# A minibinder against methionyl-tRNA formyltransferase

The target was methionyl-tRNA formyltransferase from Nitrincola nitratireducens, the enzyme that formylates the methionine on bacterial initiator tRNA. The sequence used may represent a single domain.

Target sequence: MHLARHVRGLNPWPVAWCQLNDQILRVWDAQAIDTNTPHAEPGTLVAITKEQLIIAVGEGALALNTIQLPGHKAQPVSALLNGKHPFLLQQRFY

Starting binder, 90 residues: SRRREIAELAKRHGEEMVKAAREIPDEEERNRLVDEFIREIKGMSKKELTSYMLTLQYYAVKAFEKLPDPEAMKKYSEMSDRLGEFVASQ

Computed backbone of the complex, before any changes:
């Protein structure tokens, strides 16, 4: 299988900007997935897995693997989900 | 519709930023492209700009997954930071 990651968490990947509860989040690692989300507004948190936040983008979705909360280091989503975190299904990222 | 217009613009801008990051070595030329995009998105609401930025980033991520290029990714990140700073200031 050829889906090995080509970019490590310390490499410059495209940085996504979004807001949740008036806090700006930086995204250090993400995947673009082709799952259509035609009924969700862009930015809607449509799924939380053990390792990813899945954000609707209309004709696709962004799967966030590593994000950085304000004042904190970048962390895998899995690590953020093990502690207290602000993520709720269907909330809107802006 | 307005939603479709924003999505189409964001797709084009994301793909053009990636192309510029791969093909244009001059930083000032890349910055002029970003400034041109900023002029096109002035007037969008805060919600619209956020949707624009998420959609743009979706297509950029998709492009780099298809053809990884660490040097272009760095240049894209600089362009994205410039664009994102405008969006965040609104």
């Amino acid at each position: 299988m050829h889906l090995a990651r080509h970019v490590r968490g310390l490499n410059p990947w495209p940085v996504a900007w979004c807001q949740l509860n008036d806090q700006i989040l930086r995204v250090w690692d993400a995947q673009a997935i082709d799952t259509n989300t035609p009924h969700a507004e862009p930015g809607t948190l449509v799924a939380i897995t053990k390792e990813q936040l899945i954000i609707a983008v209309g004709e696709g979705a962004l799967a966030l693997n590593t994000i950085q909360l304000p004042g904190h280091k970048a962390q895998p989503v899995s690590a953020l989900l093990n502690g207290k975190h602000p993520f709720l299904l269907q909330q809107r990222f802006y | 519709s307005r939603r479709r217009e924003i999505a189409e613009l964001a797709k084009r801008h994301g793909e053009e930023m990636v192309k510029a990051a791969r093909e244009i070595p001059d930083e000032e030329e890349r910055n002029r492209l970003v400034d041109e995009f900023i002029r096109e998105i002035k007037g969008m609401s805060k919600k619209e700009l956020t949707s624009y930025m998420l959609t743009l980033q979706y297509y950029a991520v998709k492009a780099f997954e298809k053809l990884p290029d660490p040097e272009a990714m760095k240049k894209y990140s600089e362009m994205s930071d410039r664009l994102g700073e405008f969006v965040a200031s609104q």

The site was a surface of strands and loops. The target's Ala32, Val57 and Leu62 formed a nonpolar patch, with Trp17, Pro42 and Tyr94 nearby and charged residues such as Asp34 and Glu41 in the loops. The starting binder met it mainly through helix 3.

All structures and effects on binding described here were computed predictions, not measurements. Each design was made from, and compared with, the best one so far, called the reference.

## The nonpolar face of helix 3

The first design changed valine 61 to alanine and tyrosine 76 to asparagine, and ranked far worse. The binder's Val61 had rested against the target's Gln31, Ala32 and Leu62, whereas alanine only grazed Ala32. Position 76 made no lasting target contact in either form. Lost packing at 61 was the likelier cause, though an effect of Asn76 on the binder's fold could not be excluded.

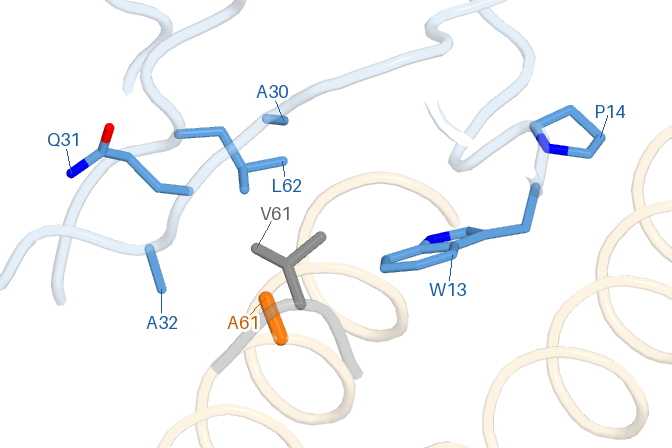
Valine 61 to alanine near the target's Gln31, Ala32 and Leu62, with the old side chain gray, the new one orange and target residues blue. The close-ups each come from a single predicted structure, whose polar contacts are dashed; a bond that most other predictions lack is treated as absent in the text.

Threonine 50 to alanine with tyrosine 58 to aspartate was predicted to diminish binding sharply, and the binder could not be placed reliably. Its Thr50 had touched the target's Tyr94. Its Tyr58 had covered the target's Ala32, Val57, Gly60, Ala61 and Leu62, hydrogen bonding to Asp34 and the Ile33 backbone. A short, charged aspartate probably suited neither that nonpolar patch nor the acidic Asp34.

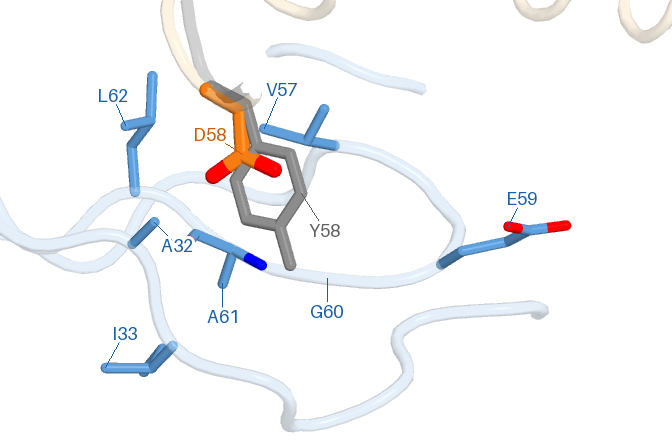
Tyrosine 58 to aspartate, overlaid on the earlier pose, near the target's Ala32, Val57 and Leu62.

With leucine 54 to phenylalanine and alanine 88 to asparagine, the modelled interface improved. Leucine had only skimmed the target, but the larger ring settled against its Cys18, Gly43, Ile55, Phe93 and Tyr94, apparently filling a hydrophobic hollow. On helix 4, Asn88 hydrogen bonded to the target's Gln19 and pressed against Ile24, which alanine had hardly reached. Either mutation could have helped, and the gain came although Tyr58 lost its bond to the target's Ile33. Both were kept in the new reference.

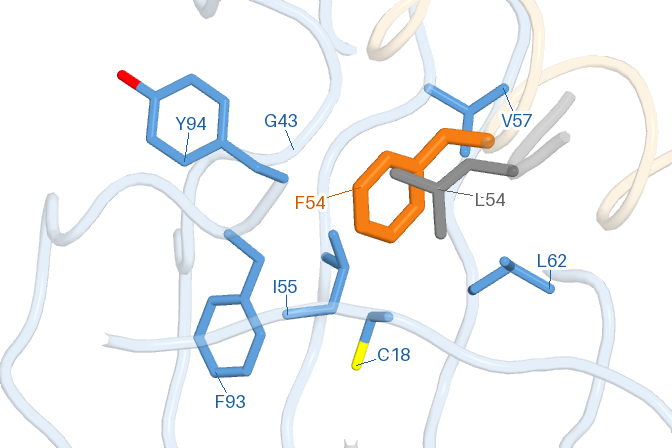
Leucine 54 to phenylalanine among the target's Cys18, Ile55, Phe93 and Tyr94.

## The strand surface and its margins

Valine 61 to tyrosine, paired with aspartate 81 to serine, ranked much worse. Tyr61 reached the target's Val15 and Ala16 but left Gln31 and Ala32. Ser81 touched the target's Trp17, giving up the aspartate's salt bridge with Arg26. The binder's Met53 and Val87 also came away from Trp17, suggesting that the bulky ring, the missing charge or both had disturbed the fit.

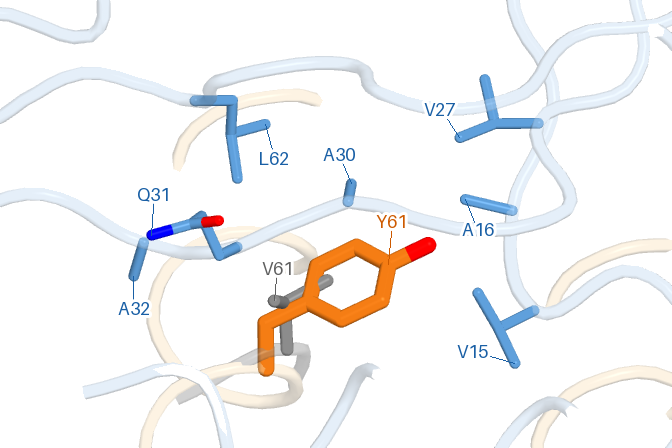
Valine 61 to tyrosine beside the target's Val15, Ala16, Ala30 and Leu62.

A design carrying methionine 53 to phenylalanine and tyrosine 58 to valine was predicted to bind far more weakly, with no dependable placement. The binder's flexible Met53 had lain against the target's Trp17, where a rigid ring may have fitted poorly. Valine at 58 offered neither tyrosine's reach nor its hydroxyl.

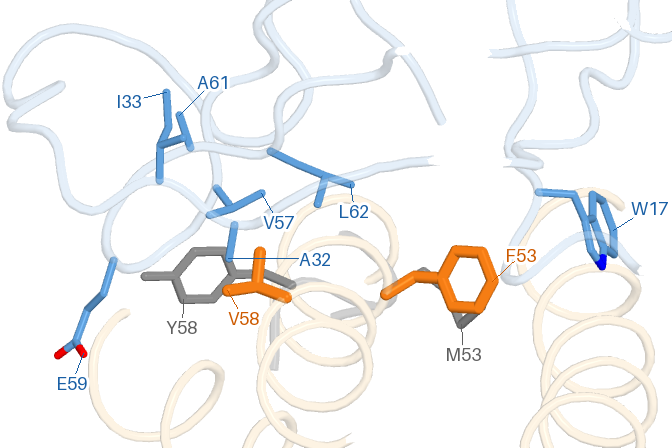
Tyrosine 58 to valine and methionine 53 to phenylalanine, with the target's Trp17, Ala32, Val57 and Leu62.

Arginine 3 to glutamine and glutamate 65 to tyrosine were together predicted to boost binding. The old side chains had hydrogen bonded to the target backbone at Ala40 and Ala32, respectively. Gln3 made no persistent contact, and Tyr65 merely brushed the target's Arg8 and Gln31, so these contacts did not explain the gain. It may have come from a subtle reseating: the binder's Tyr58 regained its bond to Ile33, its Met73 met Val15, and its Ser80 hydrogen bonded to Trp17. This design became the reference.

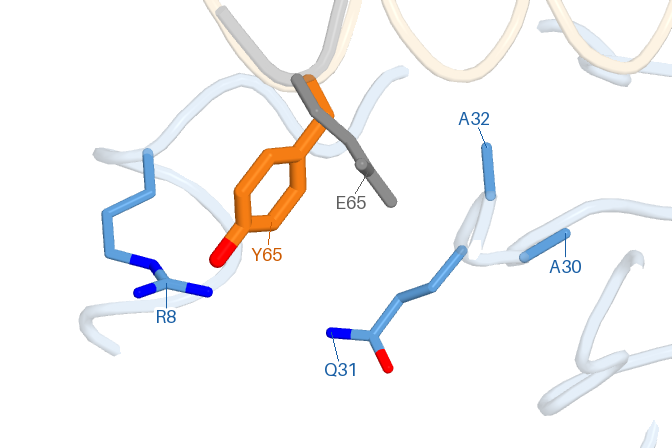
Glutamate 65 to tyrosine near the target's Arg8, Gln31 and Ala32.

## The Val57 patch and neighbouring loops

The modelled interface deteriorated greatly with threonine 55 to isoleucine and tyrosine 58 to lysine. Ile55 contacted the target's Pro42, where threonine had only grazed Val57. Lys58 kept the target's Val57 and hydrogen bonded to the Glu59 backbone, but left the rest of the patch. The binder's Lys62 also lost its salt bridge with Asp34. A slender, charged chain seemed a poor substitute for the ring.

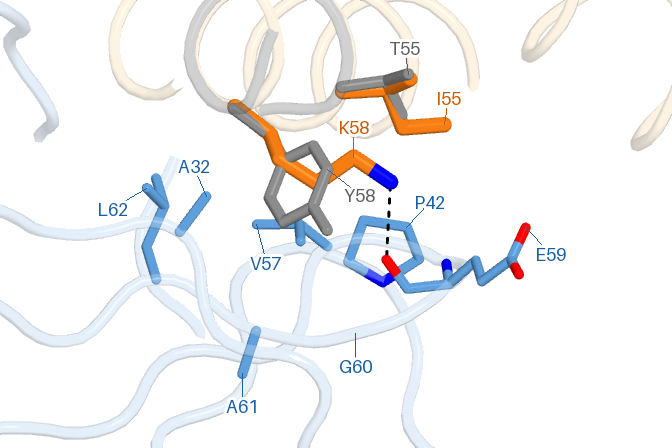
Tyrosine 58 to lysine and threonine 55 to isoleucine, with the target's Pro42, Val57 and Glu59.

Returning phenylalanine 54 to leucine while changing tyrosine 58 to methionine also ranked far worse. Leu54 withdrew from the hollow and rested only against the target's Val57. Met58 covered the same residues as tyrosine but lacked its hydrogen bonds to Ile33 and Asp34. Nonpolar coverage at 58 might have been insufficient, but the vacated hollow could also have accounted for the loss.

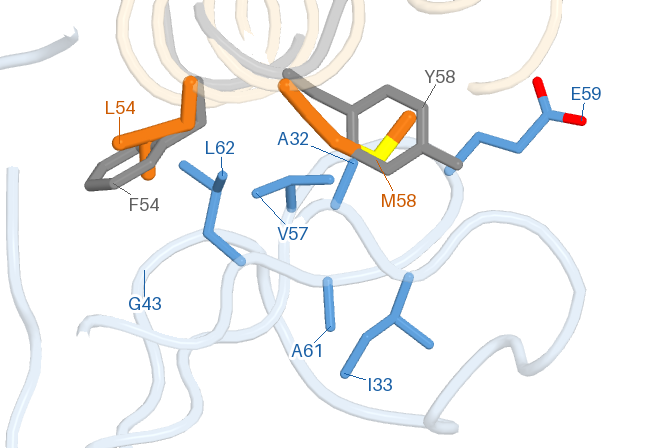
Tyrosine 58 to methionine and phenylalanine 54 to leucine, near the target's Ala32, Gly43, Val57 and Leu62.

Threonine 50 to glutamine with serine 51 to arginine was predicted to diminish binding. Both positions kept their contacts, with the target's Tyr94 and Pro42, respectively. Gln50 added hydrogen bonds to the target's Arg92 and Phe93 backbone, while Arg51 formed a salt bridge with Glu41, which the binder's Lys47 lost. One ion pair had thus replaced another, and the new bonds may not have repaid the cost of ordering longer side chains.

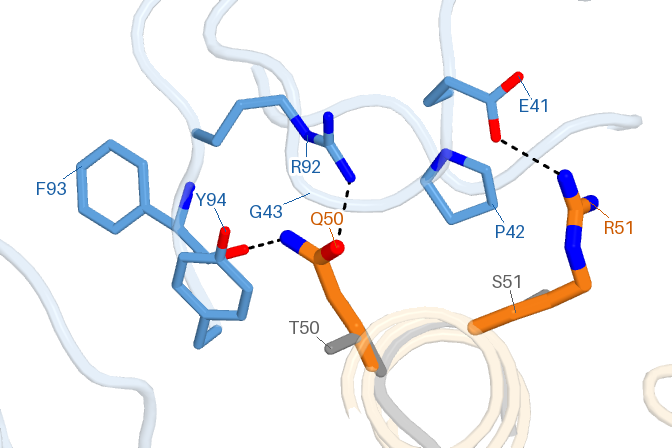
Threonine 50 to glutamine and serine 51 to arginine, beside the target's Glu41, Pro42, Arg92 and Tyr94.

## The regions around Asp34 and Trp17

The combination of tyrosine 58 to arginine and asparagine 88 to alanine ranked much worse. Arg58 retained part of the packing, hydrogen bonded to the target backbone and formed a salt bridge with Asp34, but the binder's Lys62 lost its own bridge there. Ala88 gave up the hydrogen bond to the target's Gln19 and scarcely reached Trp17. Arginine's polar contacts apparently could not offset these combined losses.

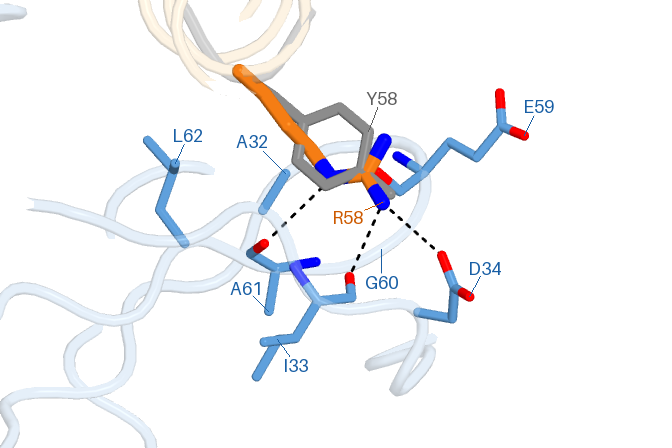
Tyrosine 58 to arginine among the target's Ala32, Ile33, Asp34 and Glu59.

Tyrosine 58 to leucine plus asparagine 88 to tryptophan was predicted to weaken binding severely, leaving the binder's position uncertain. Leucine could not reproduce tyrosine's hydrogen bonds, and tryptophan may have crowded the target's Trp17 and Gln19, where asparagine had sat.

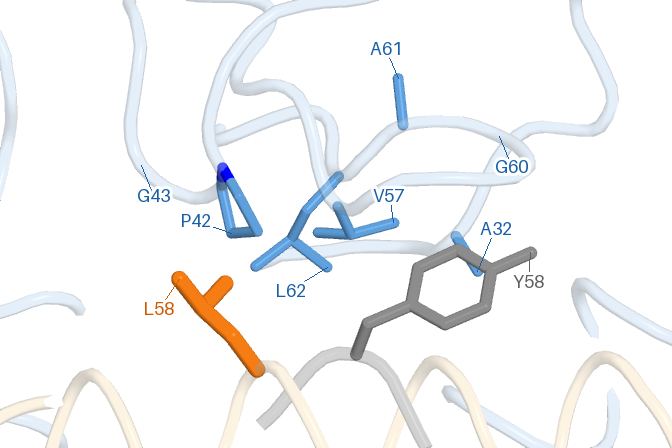
Tyrosine 58 to leucine near the target's Ala32, Val57 and Leu62.

When tyrosine 58 to arginine was paired with lysine 62 to methionine, the design ranked far worse and lacked a credible placement. The binder's Lys62 had lain against the target's Ala32 and paired with Asp34, a salt bridge methionine could not form. Removing this potential competitor for Asp34 did not rescue arginine.

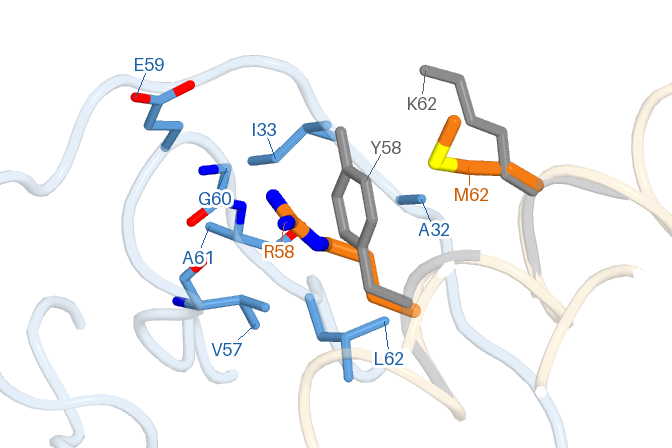
Tyrosine 58 to arginine and lysine 62 to methionine, overlaid on the earlier pose, near the target's Ala32, Val57 and Leu62.

Phenylalanine 54 to leucine with glutamine 57 to methionine made the modelled interface deteriorate markedly. Of the hollow, Leu54 retained only the target's Cys18 and Phe93. The binder's Gln57 had touched Ala16 and hydrogen bonded to the Trp17 backbone, whereas methionine lay against the target's Val27 and Leu62. The whole binder shifted, suggesting that the ring, the backbone bond or both had held it in register.

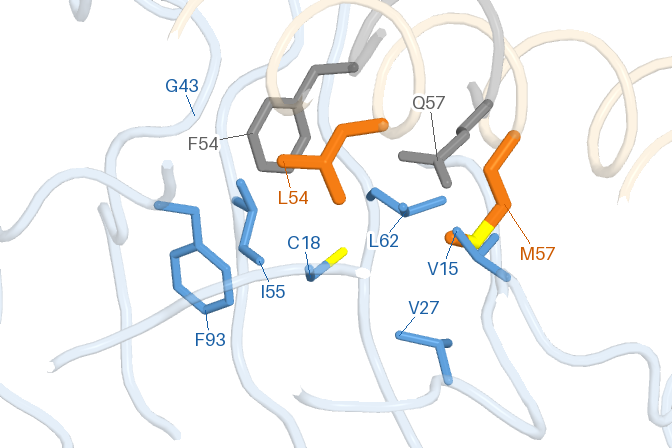
Phenylalanine 54 to leucine and glutamine 57 to methionine, with the target's Cys18, Val27, Leu62 and Phe93.

## The rim and the Pro42 side

Lysine 47 to histidine and asparagine 88 to leucine left predicted binding about unchanged, and the reference was retained. His47 traded the salt bridge with the target's Glu41 for packing there and a hydrogen bond to Arg92. Leu88 lost the bond to Gln19 but lay against the target's Trp17, Gln19 and Ile24. Both positions seemed tolerant, unless opposing effects cancelled.

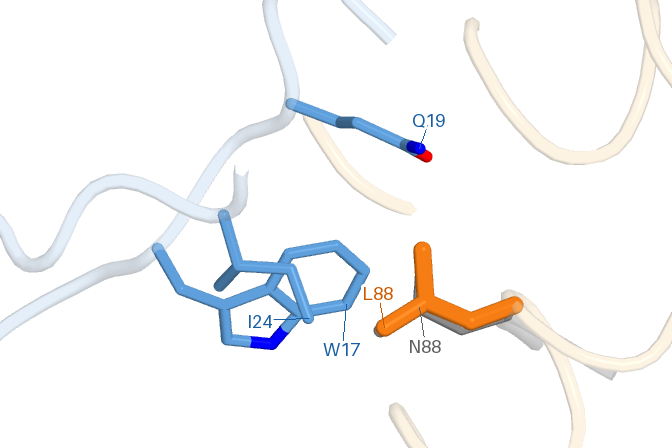
Asparagine 88 to leucine beside the target's Trp17, Gln19 and Ile24.

The design with threonine 50 to methionine and proline 68 to aspartate was predicted to bind much more weakly. Position 50 still touched the target's Tyr94, and position 68 stayed clear of the target. However, the binder's Val61 lost contact with Val15 and Ala30. Removing the proline might have loosened the loop between helices 3 and 4.

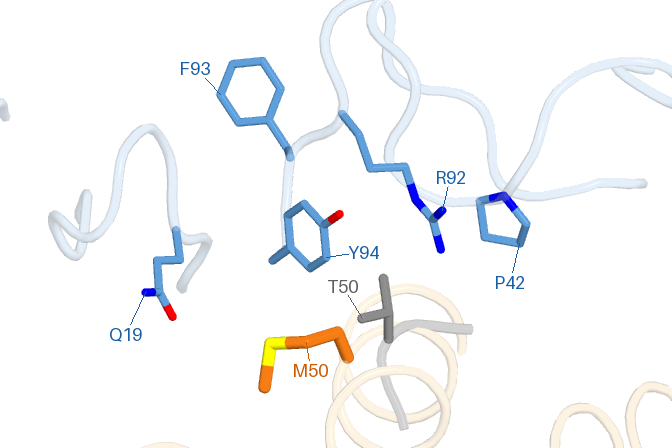
Threonine 50 to methionine near the target's Arg92, Phe93 and Tyr94.

Threonine 55 to valine together with proline 70 to threonine ranked far worse. Val55 gained packing against the target's Pro42 and Val57, while position 70 lost a faint contact with Trp13. The binder's Tyr58 lost its bond to Ile33, and its Met73 left Asn11. These small changes hardly explained the size of the drop, though Pro70 may have helped position helix 4.

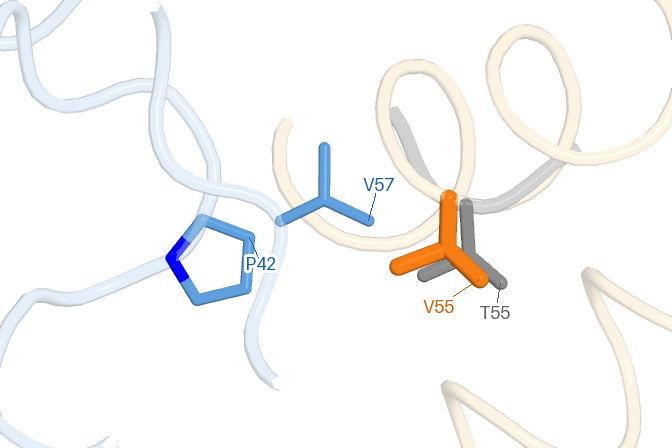
Threonine 55 to valine beside the target's Pro42 and Val57.

Phenylalanine 54 to serine with lysine 74 to aspartate was predicted to diminish binding greatly, and no reliable arrangement emerged. A small polar serine would have left the hydrophobic hollow unfilled, and aspartate lacked the long chain that the binder's Lys74 had laid against the target's Trp13.

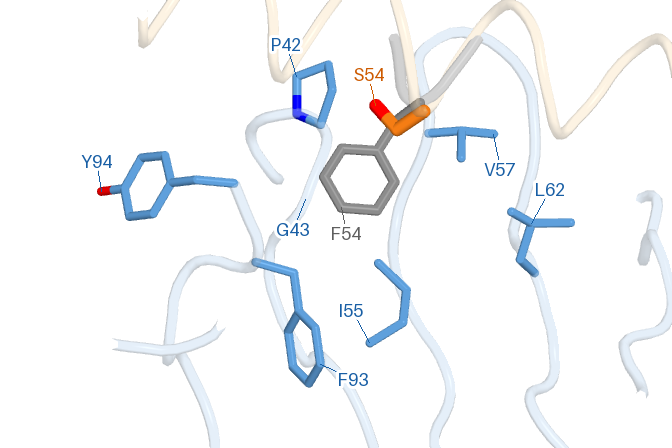
Phenylalanine 54 to serine among the target's Pro42, Ile55, Phe93 and Tyr94.

## What the target favored

The best design carried arginine 3 to glutamine, leucine 54 to phenylalanine, glutamate 65 to tyrosine and alanine 88 to asparagine. It ranked far better than the start, and its interface was predicted with confidence.

Final binder: SRQREIAELAKRHGEEMVKAAREIPDEEERNRLVDEFIREIKGMSKKELTSYMFTLQYYAVKAFYKLPDPEAMKKYSEMSDRLGEFVNSQ

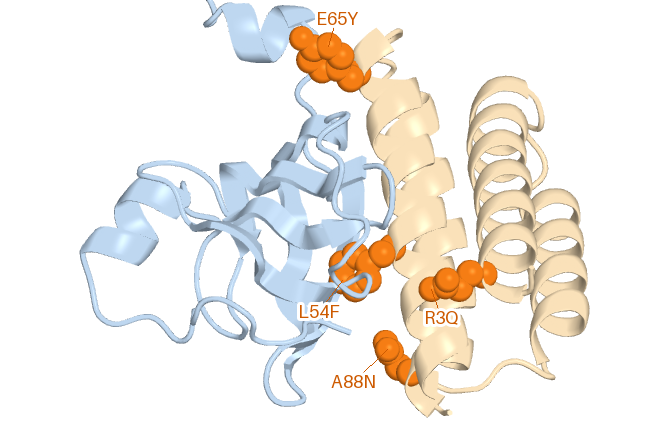
The final complex, with the target pale blue, the binder pale orange and side chains that differ from the start as orange spheres.

Because mutations came in pairs, preferences at single positions remained inferences. The predictions favored two aromatic anchors on the binder's helix 3: Phe54 in the hollow lined by the target's Cys18, Ile55 and Phe93, and Tyr58 across the Ala32, Val57 and Leu62 patch, with hydrogen bonds at its edge. Around them, they favored a compact valine at 61, a flexible methionine at 53, glutamine at 57 for the target's Trp17 backbone, and Lys62 and Asp81 opposite the target's Asp34 and Arg26. Binder positions 47 and 88 appeared to accept some variation.

The predictions argued against replacing Tyr58 with charged or aliphatic residues, shrinking Phe54, making Val61 much smaller or larger, lengthening the side chains at 50 and 51, making Thr55 nonpolar, or removing Pro68 or Pro70.